User: What is the target, and where is the site?

Reply: It is a DUF3795 domain-containing protein, or possibly one domain of it, from unclassified Candidatus Cloacimonadota. The site spans helices and loops, mixing aromatic, aliphatic and polar residues.

User: The target sequence is: MAKLLSACGLDCPTCECYLATISNDPEQKADIAKRWSTNYHAEIKAEDINCEGCMSTGKRFSWTEQCPIRACVVAKGYENCSQCADFPCPTNQFLYDAVPAAKLNIEELRK

The starting nanobody is: EVQLVESGGGLVQAGGSLRLSCVASGINDDVFTPAWYRQPPGNERDWVATILMGSIVNADSVKGRFTVSRDNAKNTLYLQMNSLEPEDTATYYCWDAVGGIWGQGTLVTVSS

The two are predicted to dock like this:
Amino acid sequence: MAKLLSACGLDCPTCECYLATISNDPEQKADIAKRWSTNYHAEIKAEDINCEGCMSTGKRFSWTEQCPIRACVVAKGYENCSQCADFPCPTNQFLYDAVPAAKLNIEELRK
Amino acid sequence: EVQLVESGGGLVQAGGSLRLSCVASGINDDVFTPAWYRQPPGNERDWVATILMGSIVNADSVKGRFTVSRDNAKNTLYLQMNSLEPEDTATYYCWDAVGGIWGQGTLVTVSS
């Protein structure tokens, strides 16, 4: 499966929200909404489960609007962190601690 | 202004449990995922756990023992620590990616 990288290097096809959006499967969206609501003690509805990638021009899950990594990448006019001379940086460290694969994806692009 | 205040640290015997809290102020409840870190005495700060895109991710060293949860109504992040070991002794910090800030930390000491 071809990679579609987010601003930070996450591979969007590995994200369940992305996959549910592409399949347009209401049962999958309802399941995601229930589990994410439980984990965040929040009210996330099935209709909120839409994301075509944080750097896409299509639908994006609402949390992408608050992501400081995406905000930085957009502000600099980059496609992702691979184009930044200061990579890696304190702004993206928390993500790479949790998801090392995202960092590897960015490092591969920097070669 | 964004502020993070950790609490719940203390002295506990090995095998015991503690629940840490991180209360955030000045942050919208649409919060991008915060994280827990810890700094053992004389060592660098280590990542502990994060809630990321509806999933809970833990460092291998604490997997199965620590659980992160969140209460958006109270703007509070929790770290439930079970089966504590002396090597868990550290100052625990919460981190907020939106504000780019750390709390002041809360000390956890695990005695043998």

Reply: Numbering runs sequentially along each chain rather than by an antibody scheme, and every replacement is in the binder. All structures and outcomes here are computed, with no experimental check.

User: What does the first trial, Gly54Pro, do?

Reply: Predicted affinity decreases sharply. Gly54, in CDR2, makes a backbone hydrogen bond to the target's Asn39, and with proline the complex cannot be modelled reliably. Proline's rigid ring may disturb that backbone.

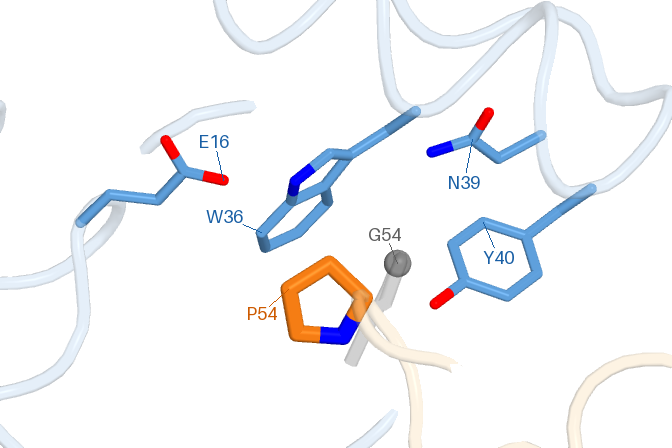
Gly54Pro near the target's Asn39 and Tyr40, with the old side chain gray, the new one orange and target residues blue. Each close-up shows one of several predicted models, with close polar atoms joined by dashes; the discussion ignores those that don't recur across predictions.

User: And Leu52His, in the same loop?

Reply: The modelled interface deteriorates badly. Leu52 rests against the target's Leu95, while the histidine variant has no dependable placement. A polar ring probably suits this greasy spot poorly.

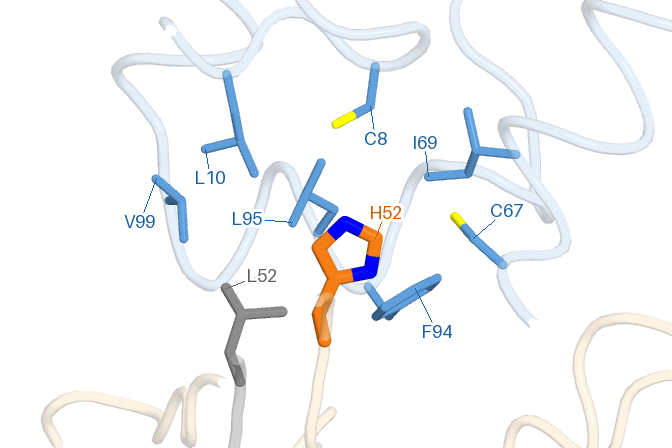
Leu52His near the target's Phe94, Leu95 and Val99.

User: What about Gly100Arg in CDR3?

Reply: The predicted effect is strongly negative. Gly100 has no lasting contact with the target, and the variant's position is uncertain, so contacts do not explain this result.

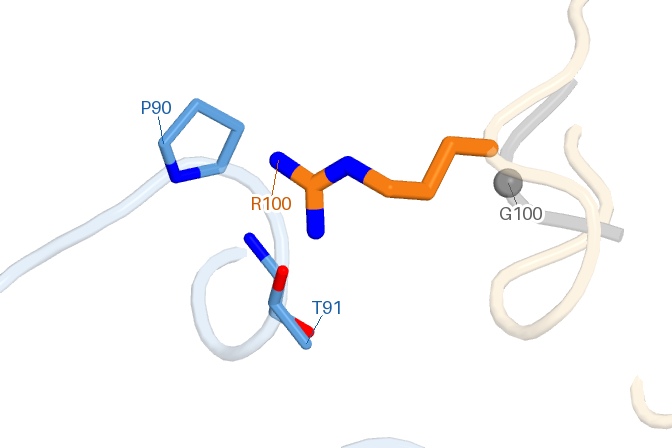
Gly100Arg, overlaid on the starting pose, near the target's Pro90 and Thr91.

User: How does Ala97Tyr fare?

Reply: It is predicted to weaken binding greatly. This CDR3 alanine touches the target's Phe94, and tyrosine leaves no trustworthy model, perhaps because it is too bulky.

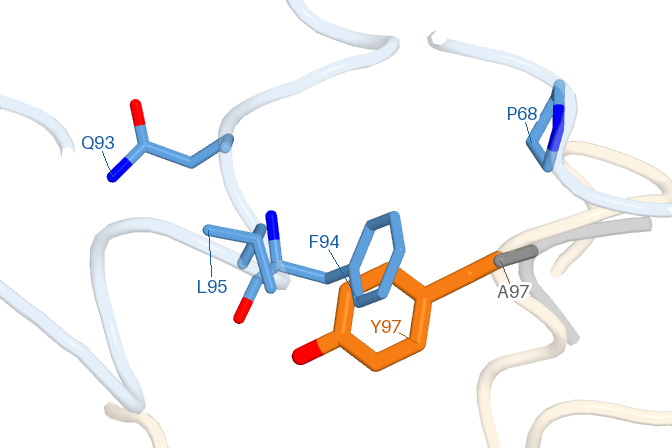
Ala97Tyr, overlaid on the starting pose, near the target's Pro68 and Phe94.

User: And Gly54His?

Reply: The modelled interaction gets weaker. Histidine meets the target's Trp36 and makes a backbone hydrogen bond to its Tyr40, but the bond to its Asn39 disappears. This position may need glycine's smallness or flexibility. The starting design remains the current lead.

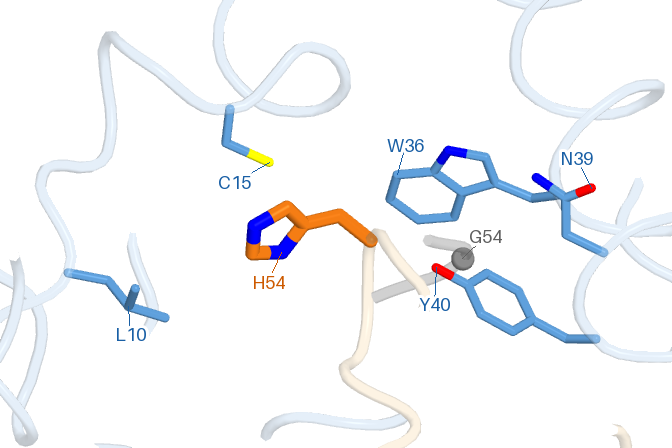
Gly54His near the target's Trp36, Asn39 and Tyr40.

User: What happens with Asp29Phe + Met53Phe + Ala97Pro + Gly100Arg?

Reply: Predicted affinity increases, and all four carry forward into the current lead. Where Met53 touches the target's Trp36, Phe53 reaches its hydrophobic Leu10, Leu95 and Val99, with a backbone hydrogen bond to its Tyr40. Pro97 keeps alanine's contact with the target's Phe94, Arg100 gains one with its Pro90, and position 29 still has no regular partner.

The binder's framework residues Arg70 and Asn72 gain hydrogen bonds to the target's Tyr40 and His41, respectively, while the binder's Trp95 leaves the target's Phe94. No single replacement can take the credit, and since Gly100Arg alone is unfavorable, context seems to matter.

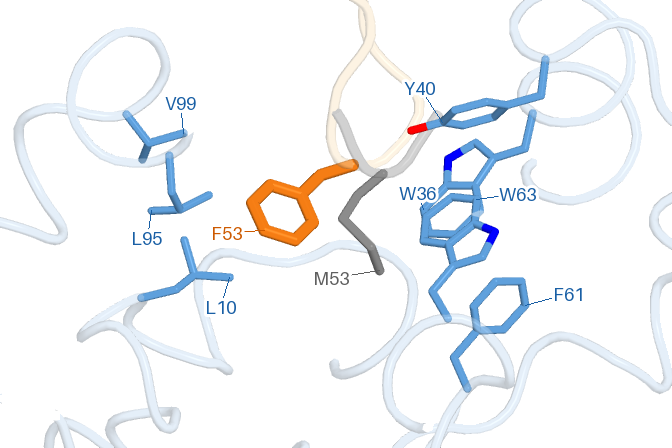
Met53Phe near the target's Leu10, Trp36, Leu95 and Val99.

User: What does Val98Trp do to that design?

Reply: The modelled interaction is essentially unchanged, so the current lead keeps valine. Val98, in CDR3, touches the target's Pro68. Tryptophan also reaches the target's Gln66, Cys67 and Ala71 and hydrogen-bonds to the Gln66 backbone, while the binder's Trp95 meets the target's Pro90. Extra contacts need not mean stronger predicted binding.

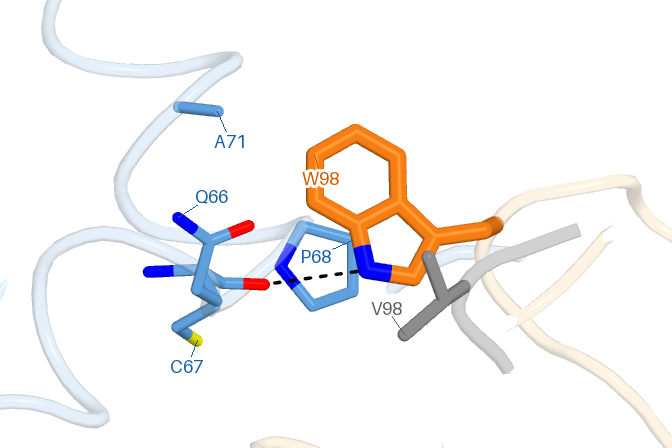
Val98Trp near the target's Gln66, Cys67, Pro68 and Ala71.

User: How does Gly54Pro behave in the current lead?

Reply: The modelled interface deteriorates markedly. Glycine's backbone here bonds to the target's Asn39 and Tyr40; proline keeps only the Tyr40 bond and touches the target's Trp36. The binder's Ile51 also loses the target's Asn39, and its Phe53 trades the target's Leu10 and Leu95 for Trp36 and Trp63. The disturbance seems to spread along CDR2.

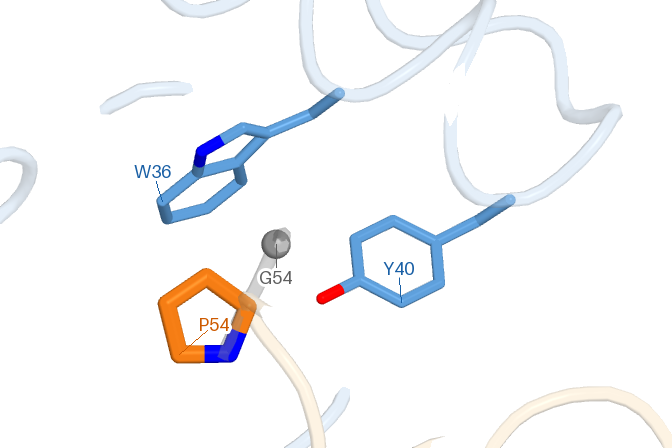
Gly54Pro near the target's Trp36 and Tyr40.

User: And Phe32Asn + Gly54Pro + Ser55Phe + Val57Tyr?

Reply: The modelled interaction gets much weaker, and the binder shifts. In CDR1, Asn32 loses phenylalanine's contacts with the target's Cys67, Pro68 and Phe94, while Pro54 again loses the bond to the target's Asn39. Ser55 and Val57 only graze the target, whereas Phe55 reaches its Cys15 and bonds to its Tyr40, and Tyr57 meets its Ala98 and Val99. Those gains apparently cannot offset the losses.

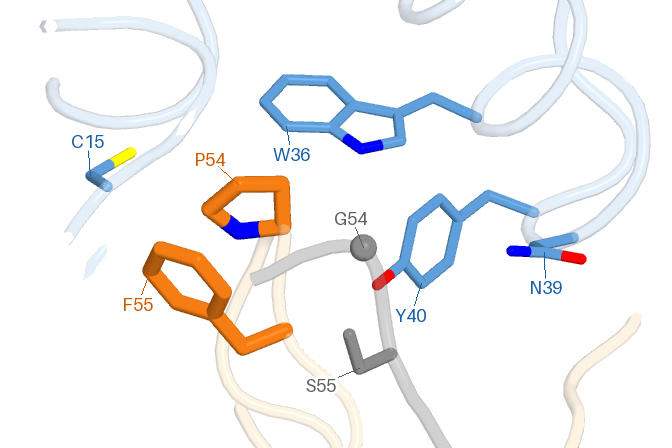
Gly54Pro + Ser55Phe near the target's Cys15, Trp36, Asn39 and Tyr40.

User: What about Leu52Val + Ile56His + Val57Met + Pro97Lys?

Reply: Predicted affinity decreases steeply, with no reliable arrangement of the chains. In the current lead, Leu52 and Pro97 touch the target's Leu95 and Phe94, while Ile56 and Val57 merely brush its Asn39 and Ala98. Shortening the leucine or putting a charge beside Phe94 could be costly, but the effects cannot be separated.

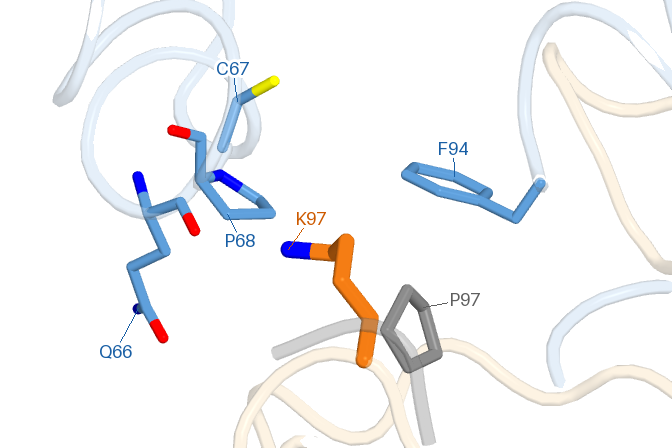
Pro97Lys, overlaid on the current lead's pose, near the target's Pro68 and Phe94.

User: And Leu52His alone, in the current lead?

Reply: It is predicted to weaken binding severely. As in the starting design, replacing the leucine that meets the target's Leu95 leaves no convincing complex, so this sensitivity appears in both backgrounds.

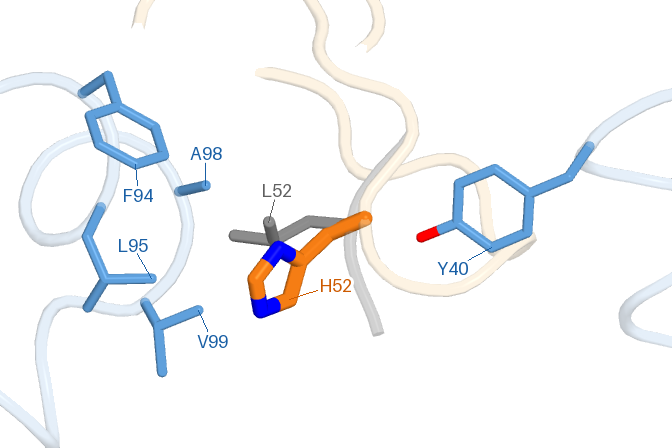
Leu52His, overlaid on the current lead's pose, near the target's Leu95 and Ala98.

User: What does Phe32Asn do by itself?

Reply: The predicted effect is heavily negative. Asparagine holds none of the ring's contacts with the target's Cys67, Pro68 and Phe94, probably being too small and polar for that patch. The binder's Ile51 also loses the target's Asn39, and its Asn72 loses a backbone bond to the target's His41.

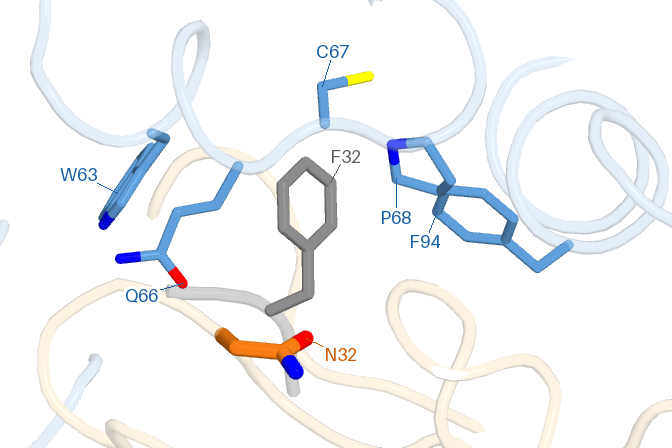
Phe32Asn near the target's Cys67, Pro68 and Phe94.

User: How about Val31Thr + Ile51Met + Pro97Tyr + Val98Leu?

Reply: The modelled interface deteriorates greatly, and the binder's placement becomes uncertain. In the current lead, Val31 touches the target's Trp63 and Gln66, Ile51 its Asn39 and Tyr40, Pro97 its Phe94, and Val98 its Pro68. Tyr97 is a plausible cause given the Ala97Tyr trial, but it is not isolated here.

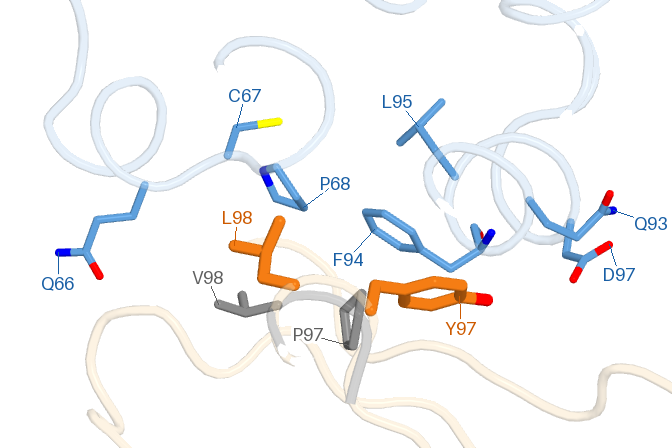
Pro97Tyr + Val98Leu, overlaid on the current lead's pose, near the target's Pro68 and Phe94.

User: And Leu52Tyr?

Reply: Predicted affinity decreases substantially, again without a dependable model. Together with histidine, this suggests that the space beside the target's Leu95 favors leucine's shape and nonpolar surface over a ring bearing polar atoms.

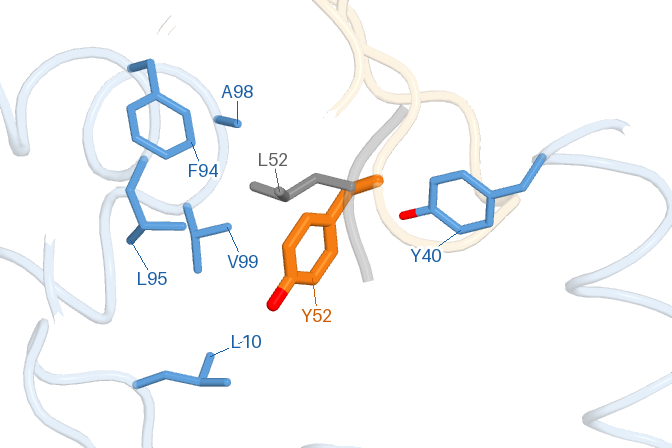
Leu52Tyr, overlaid on the current lead's pose, near the target's Leu95 and Val99.

User: What does Val31Leu do?

Reply: The modelled interaction gets much stronger, making this the current lead. Valine, in CDR1, touches the target's Trp63 and Gln66. Leucine keeps Trp63, reaches the target's Tyr40 and Phe61, and forms a backbone hydrogen bond to Gln66. Its extra length probably fills this aromatic pocket better. The binder's Phe32 and Phe53 also gain contact with the target's Trp63, and its Asp30 with the target's Gln66.

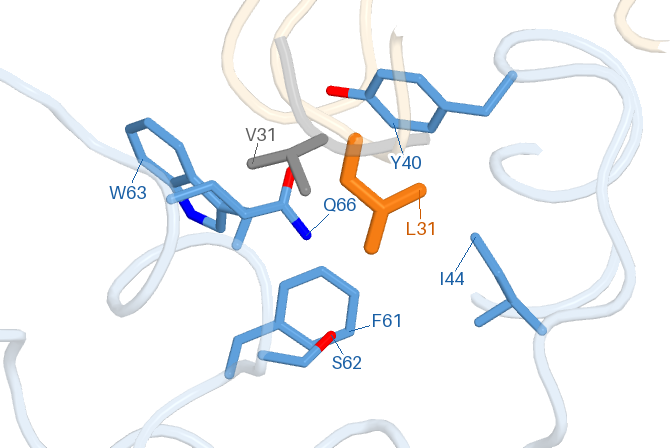
Val31Leu near the target's Tyr40, Phe61, Trp63 and Gln66.

User: And Leu31Asn + Phe32Tyr + Thr33Met + Leu52Phe?

Reply: The predicted effect is strongly negative, and no credible complex emerges. The set alters Leu31 in its aromatic pocket, Phe32 against the target's Pro68 and Phe94, Thr33 at the fringe of its Tyr40, and Leu52 beside its Leu95. Disturbing several hydrophobic contacts is a likely explanation, though no one replacement can be blamed.

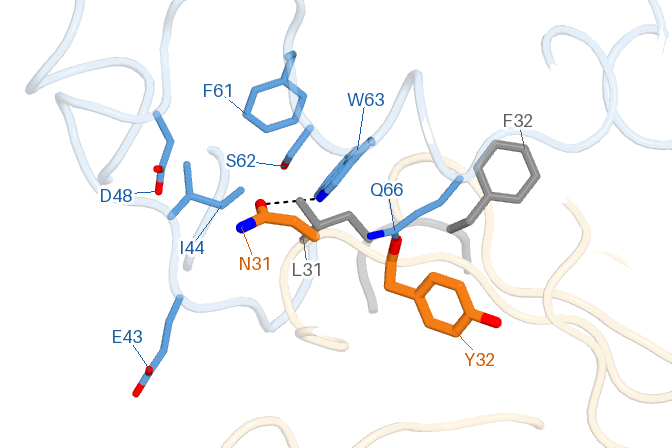
Leu31Asn + Phe32Tyr near the target's Phe61, Trp63 and Gln66.

User: Which design is best overall?

Reply: The one carrying Asp29Phe + Val31Leu + Met53Phe + Ala97Pro + Gly100Arg, whose interface is confidently modelled and whose predicted binding is far stronger than at the start.

Its sequence is: EVQLVESGGGLVQAGGSLRLSCVASGINFDLFTPAWYRQPPGNERDWVATILFGSIVNADSVKGRFTVSRDNAKNTLYLQMNSLEPEDTATYYCWDPVGRIWGQGTLVTVSS

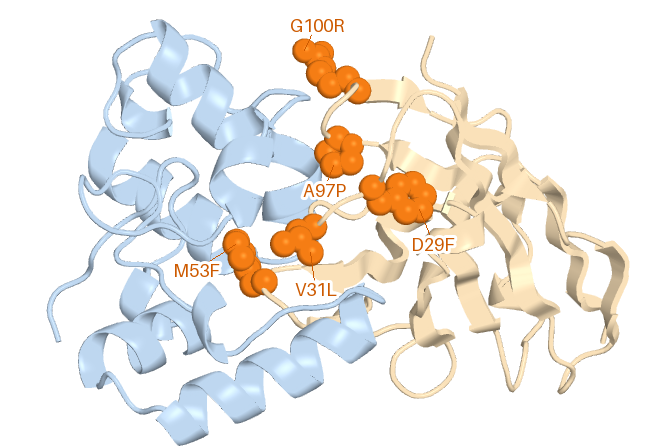
The final complex, with the target pale blue, the binder pale orange and side chains that differ from the start as orange spheres.

User: What does this target want from a binder?

Reply: The predictions favor well-fitted hydrophobic side chains: leucine at binder position 31 among the target's Tyr40, Phe61 and Trp63, phenylalanine at 32 against its Pro68 and Phe94, and leucine at 52 beside its Leu95. They also favor glycine at 54, bonding to the target's Asn39 and Tyr40. Phenylalanine at 53 and a compact residue at 97 fit too, although Phe53 and Pro97 are supported only as part of a group. The binder's framework adds contacts, with Tyr37 and Trp47 at the target's Asp97, and Arg70 and Asn72 around its Tyr40 and His41.

The predictions disfavor asparagine at binder position 32, histidine or tyrosine at 52, proline or histidine at 54, and tyrosine at 97, while extra bulk at 98 brings no clear benefit.